# Engineering a nanobody against a bacterial DUF4314 protein

The starting design is a nanobody (VHH) with no reliably predicted position on its target, a bacterial DUF4314 domain-containing protein. All structures and effects on binding here are computed, reflecting how a structure prediction model judges the interface, and none is measured.

Target sequence: MKYPNKDYIEHLRRKYPPGTRLQLGCMEDEFPVPPGSMGTVECIDDAGQIHMNWDCGRSLALIPGVDSFSRLPVPKEKDGDAR

Starting nanobody: EVQLLESGGGEVQPGGSLRLSCAASGFTLSSSYTSWYRQAPGKQREWVSTILSNGHTKYAESVKGRFTISRDNAKNTLYLQMSSLRAEDTAVYYCAADEFPSRFRDYSDADSFDYWGQGTLVTVKP

Co-folded model of the target and the binder:
Amino acid sequence: MKYPNKDYIEHLRRKYPPGTRLQLGCMEDEFPVPPGSMGTVECIDDAGQIHMNWDCGRSLALIPGVDSFSRLPVPKEKDGDAR
Amino acid sequence: EVQLLESGGGEVQPGGSLRLSCAASGFTLSSSYTSWYRQAPGKQREWVSTILSNGHTKYAESVKGRFTISRDNAKNTLYLQMSSLRAEDTAVYYCAADEFPSRFRDYSDADSFDYWGQGTLVTVKP
Repeated sequence: MKYPNKDYIEHLRRKYPPGTRLQLGCMEDEFPVPPGSMGTVECIDDAGQIHMNWDCGRSLALIPGVDSFSRLPVPKEKDGDAR
Repeated sequence: EVQLLESGGGEVQPGGSLRLSCAASGFTLSSSYTSWYRQAPGKQREWVSTILSNGHTKYAESVKGRFTISRDNAKNTLYLQMSSLRAEDTAVYYCAADEFPSRFRDYSDADSFDYWGQGTLVTVKP
């Protein structure tokens, strides 16, 4: 089986829990989501792909280490220690 | 040799139910993305549903709430339980599998999957 290390998958799930907002940088695909598109993480699978509900209606998954993307800032109710 | 063999298709009245099966040999379904697609005459093949290795399920909006994908790992068999069938569900239904780490895609093209079954016809009378 060609599954990534279990610790890596847990790391991804911790970093990108369901509901996380992401912004696409770029991906190589025949019918890609447009660069800059935003979406919401649905889940992380055992192959390390991030399954997305893109705001544009697409469901194309992201592959960490292959596609470029960033987490959108989460709202802060408190900025820990106001720094 | 890898094979995917669909069964369970047939004719049904609107509102009826069918369960499709896809028996896999030559690889393990639970270690790949396994999906149902369908193609109506004269139309592009469209994605219906996927079950991931961890059991998470995904559905096209057109079938959400009416179709249920499932997998029996001991039998290495994929299922699609179809309910509340409509004339627009008439199509040849295919199971498909990708070897990891192929990207999950919400579209279909002729060469996007490693393995395809030969299809089973579902006809919902108008």

Numbering is sequential along each chain and follows no antibody scheme. Each round makes replacements in the template, the best nanobody so far.

## Round 1

The first replacement is F to L at position 100, in CDR3, where the uncertain pose leaves the contacts unknown. The variant outperforms the start in silico and becomes the template. L100 rests against target M1, suggesting that leucine suits this nonpolar neighbor.

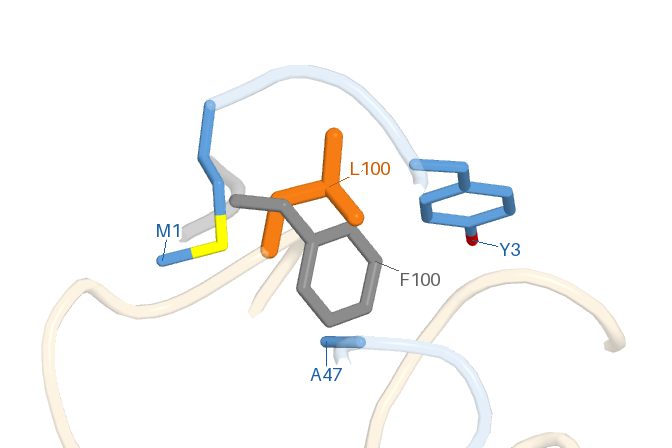
F to L at position 100, with the old side chain gray, the new one orange, and target M1, Y3 and A47 blue. Dashes in these pictures mark polar contacts in a single prediction; the text follows the consensus of the predictions, so the two can differ.

## Round 2

CDR1 receives L to F at position 29 and S to T at position 31, while CDR3 receives S to R at position 102 and S to N at position 112. S31 touches target Y3 and hydrogen-bonds to it through the backbone, and the S102 backbone bonds to target Q49. L29 and S112 lack steady contacts.

This combination far outperforms the template in silico and is carried forward. Both backbone bonds persist, while F29 and N112 still have no steady partner. Target H51 trades a hydrogen bond with binder K58 for one with binder Y107. The contacts do not explain so large a gain, and no single replacement can be credited.

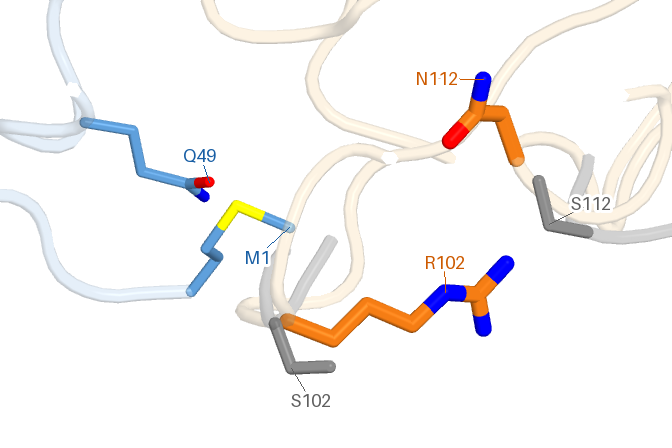
S to R at position 102 and S to N at position 112, with target M1 and Q49.

## Round 3

Y to V at position 33 replaces a CDR1 tyrosine that lies against target D45 and hydrogen-bonds to it. In silico, the variant underperforms by a wide margin. V33 makes no steady contact, probably because valine is too short and has no hydroxyl to offer the carboxylate.

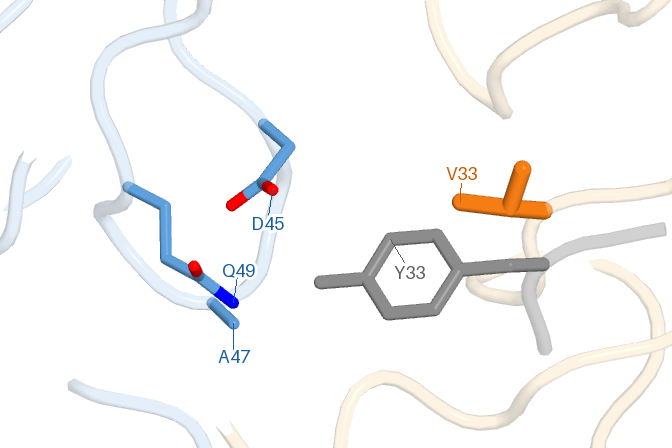
Y to V at position 33, with target D45, A47 and Q49.

## Round 4

This round combines S to I at position 32, L to I at position 100, R to T at position 102 and D to F at position 106. S32 has no steady partner, L100 grazes target M1, and the R102 backbone bonds to target Q49. In CDR3, D106 forms a salt bridge with target R58 and hydrogen-bonds to the backbone of target S59 and L60.

The set heavily underperforms in silico. I32 meets target Y3 and A47, I100 touches target M1, and T102 keeps the backbone bond. F106 contacts only target S59, and binder Y107 loses its bonds to target H51 and S59. Losing the aspartate's polar network is a plausible cause, though it is not isolated here.

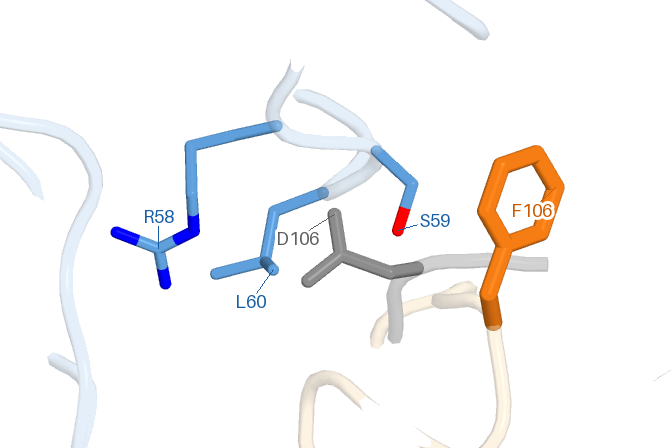
D to F at position 106, with target R58, S59 and L60.

## Round 5

In CDR2, H to F at position 56 changes a residue that leans on target C43. The variant outperforms the template in silico and takes its place. F56 covers target E42 as well as C43, so the slightly larger, less polar ring seems to fit this strand better.

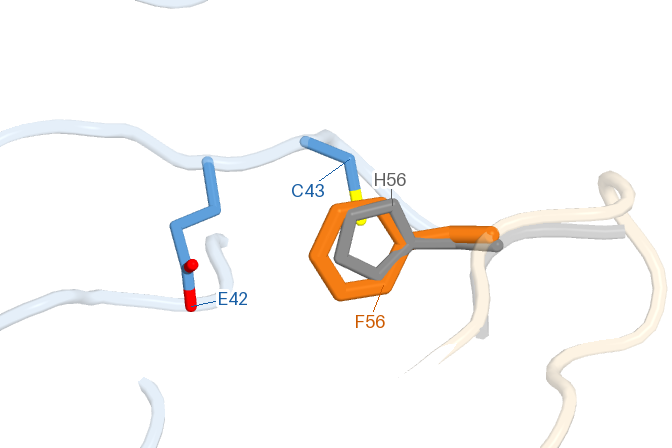
H to F at position 56, with target E42 and C43.

## Round 6

The replacements are L to K at position 52, R to V at position 102, R to Y at position 103 and F to L at position 104. L52 (CDR2) and F104 (CDR3) touch target H51, the R102 and F104 backbones bond to target Q49, and R103 forms salt bridges with target D29 and D67.

Together they underperform severely in silico, leaving no dependable pose. Lost charge pairing may contribute, but the individual effects cannot be separated.

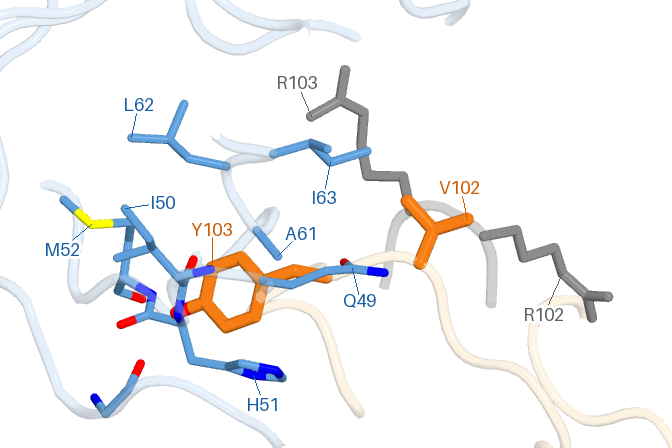
R to Y at position 103 and R to V at position 102, overlaid on the template's pose, with target Q49, H51, A61 and I63.

## Round 7

N to F at position 54 alters a CDR2 residue that hydrogen-bonds to the backbone of target I44. The result underperforms in silico. F54 spreads over target C43, I44, D45 and D46, but this packing apparently fails to repay the lost hydrogen bond.

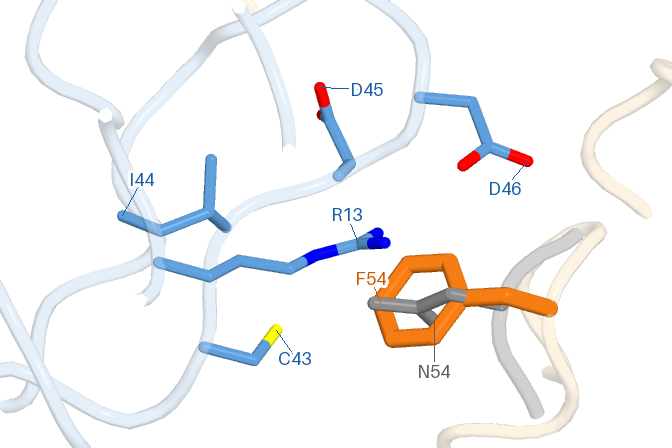
N to F at position 54, with target C43 through D46.

## Round 8

N to H at position 54 replaces the same partner of the target I44 backbone. This variant roughly matches the template in silico, and N54 stays. H54 preserves the bond and touches target C43 and D45. Taken with the phenylalanine result, this suggests that hydrogen bonding matters more here than added surface.

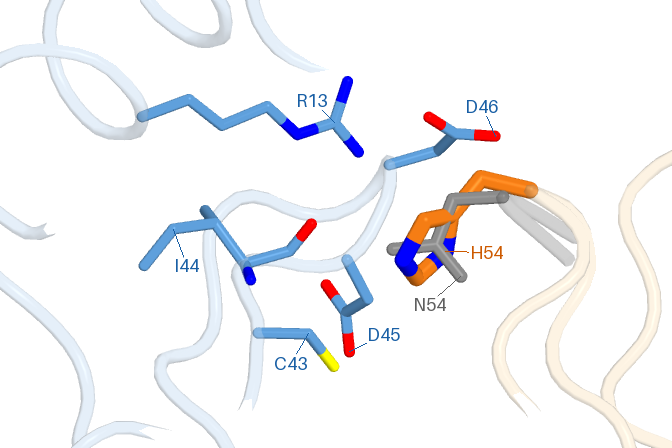
N to H at position 54, with target C43 through D46.

## Round 9

Next comes R to L at position 103. Besides pairing with target D29 and D67, the arginine lies against target M27, L60 and I63 and bonds to the backbone of target E28 and A61. Leucine greatly underperforms in silico, and the nanobody can no longer be placed reliably. A purely nonpolar side chain presumably leaves the acidic groups and backbone oxygens without a partner.

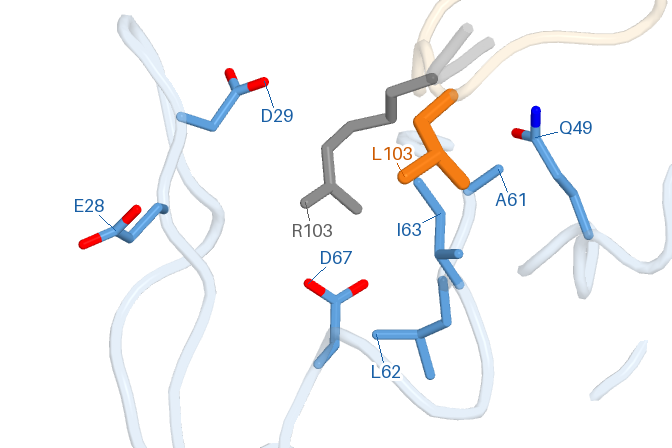
R to L at position 103, overlaid on the template's pose, with target E28, D29, A61 and D67.

## Round 10

F to T at position 104 replaces a residue that sits against target H51 while its backbone bonds to target Q49 and A61. The variant underperforms sharply in silico. T104 retains these contacts and adds a hydrogen bond to target Q49, but binder T31 and R102 lose their backbone bonds to the target. The ring may help seat the wider interface.

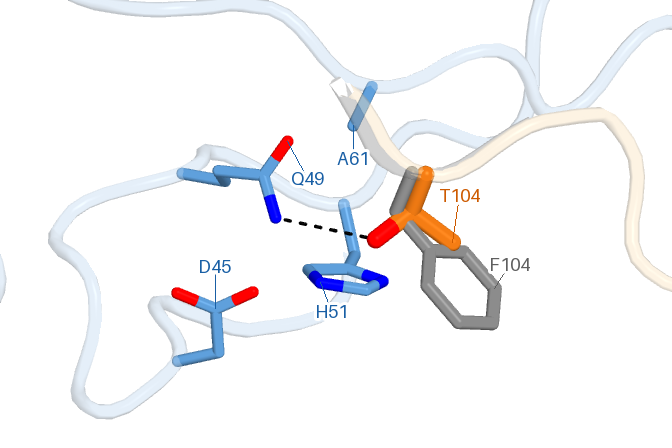
F to T at position 104, with target Q49, H51 and A61.

## Round 11

R to V at position 103 puts a short, branched residue where arginine reaches target D29 and D67. In silico it underperforms by far, with no trustworthy pose. Like leucine, valine lacks the length, charge and hydrogen-bond donors that this site appears to need.

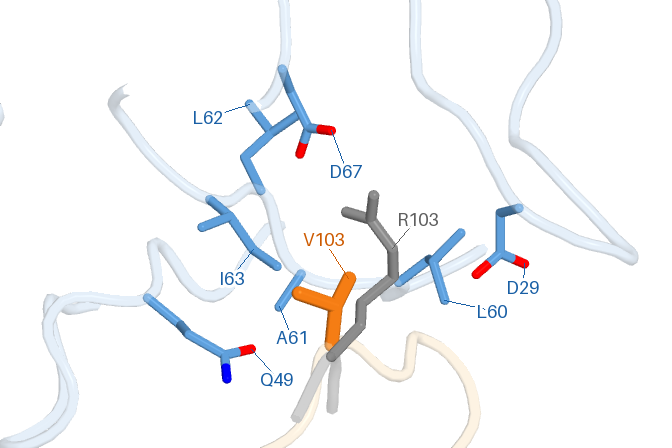
R to V at position 103, overlaid on the template's pose, with target D29, L60, I63 and D67.

## Round 12

This round joins S to P at position 32, L to Q at position 52, F to D at position 56 and R to V at position 102. S32 lacks steady contacts, L52 touches target H51, F56 covers target E42 and C43, and the R102 backbone bonds to target Q49.

The combination strongly underperforms in silico, and its placement is uncertain. Aspartate could repel target E42 and proline could distort CDR1, but neither is tested alone.

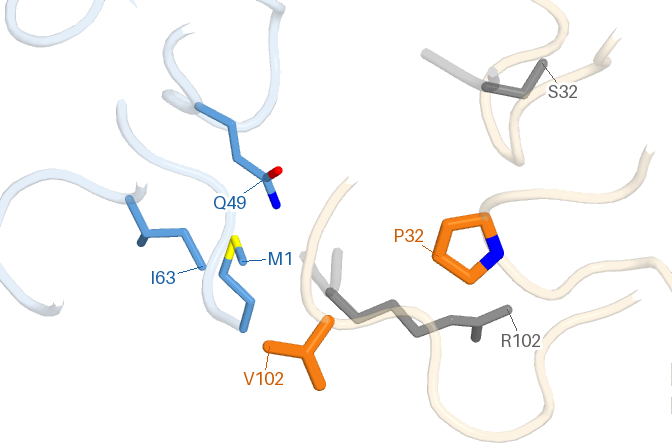
R to V at position 102 and S to P at position 32, with target M1, Q49 and I63.

## Round 13

F to L at position 104 exchanges the ring beside target H51 for an aliphatic group. The variant underperforms in silico by a large margin. L104 still touches target H51 and keeps the backbone bonds, so the contacts do not explain the drop. Since threonine also fares poorly, a broad aromatic face may be what counts.

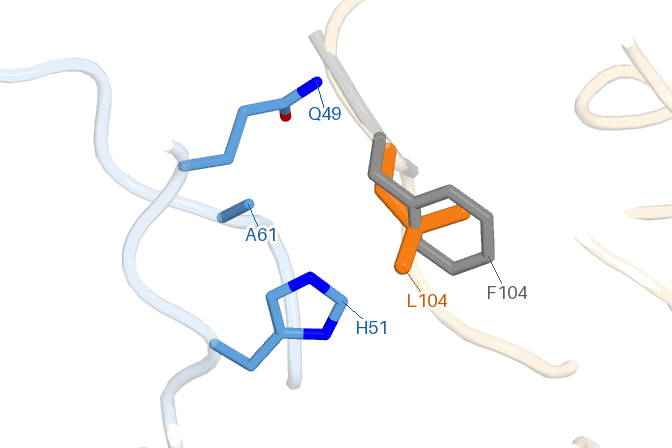
F to L at position 104, with target Q49, H51 and A61.

## Round 14

D to S at position 106 shortens the side chain that engages target R58 and the backbone of target S59 and L60. Serine heavily underperforms in silico and yields no reliable pose. Its small, neutral hydroxyl probably cannot stand in for the carboxylate.

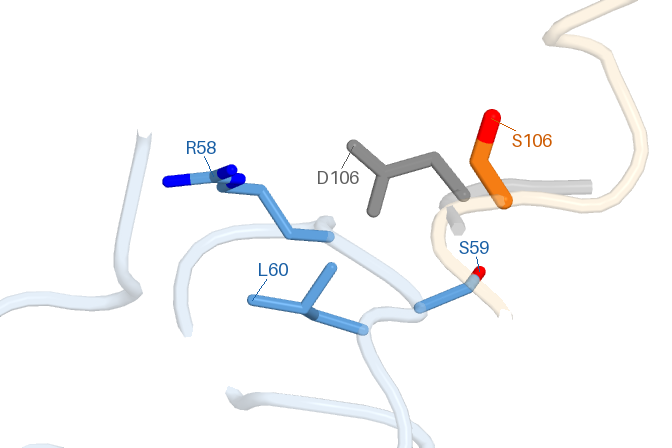
D to S at position 106, with target R58, S59 and L60.

## Round 15

F to L at position 56 replaces the ring lying across target E42 and C43. In silico, leucine greatly underperforms. L56 touches only target E42, and the bonds from binder T31 to target Y3 and from binder N54 to target I44 disappear. Both histidine and phenylalanine reach target C43, which suggests that a flat ring suits this surface.

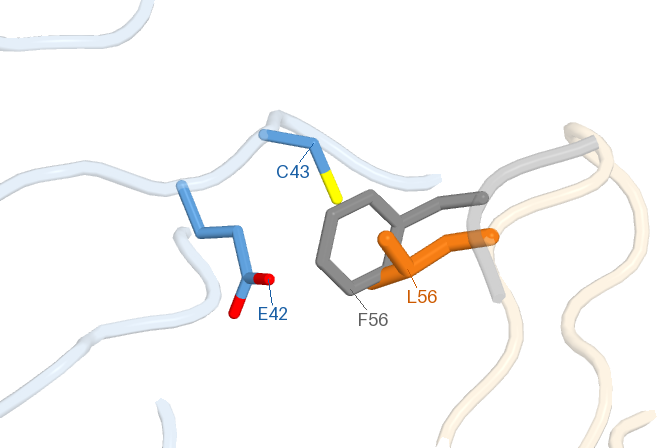
F to L at position 56, with target E42 and C43.

## Round 16

D to N at position 106 turns the salt-bridge partner of target R58 into an amide. The variant underperforms severely in silico, and no dependable pose emerges. Asparagine is nearly the size of aspartate, so the likely requirement is negative charge, which serine and phenylalanine also lack.

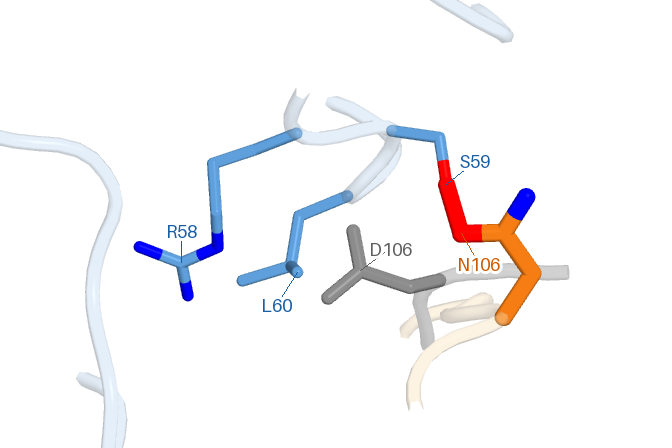
D to N at position 106, with target R58, S59 and L60.

## The resulting design

The best design is the template from round 5, which carries the replacements of rounds 1, 2 and 5 and far outperforms the start in silico.

Final nanobody: EVQLLESGGGEVQPGGSLRLSCAASGFTFSTSYTSWYRQAPGKQREWVSTILSNGFTKYAESVKGRFTISRDNAKNTLYLQMSSLRAEDTAVYYCAADELPRRFRDYSDADNFDYWGQGTLVTVKP

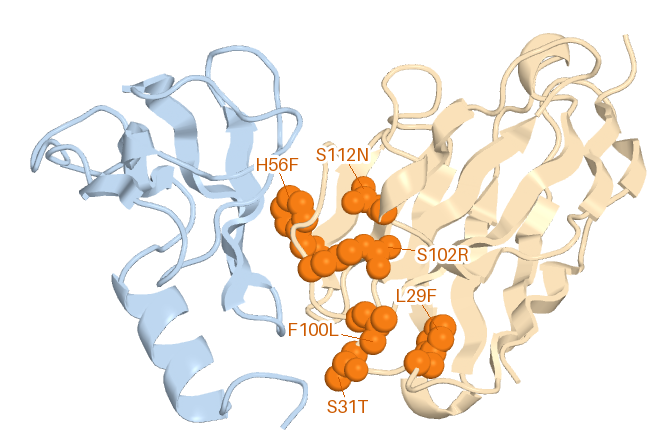
The final complex, with the target pale blue, the binder pale orange, and side chains that differ from the start as orange spheres.

## What this target wants from a binder

The predictions favor a CDR3 with arginine at position 103 to reach target D29 and D67, an aromatic ring at 104 against target H51, and aspartate at 106 to pair with target R58. Binder R105 also pairs with target D29, and binder Y107 bonds to target H51, though neither is varied.

Along the target strand from E42 to D45, the predictions favor tyrosine at binder position 33, phenylalanine at 56, and a hydrogen-bonding residue such as asparagine or histidine at 54. They argue against neutralizing position 103 or 106, putting smaller nonaromatic residues at 33, 56 or 104, and trading the hydrogen bond at 54 for nonpolar bulk.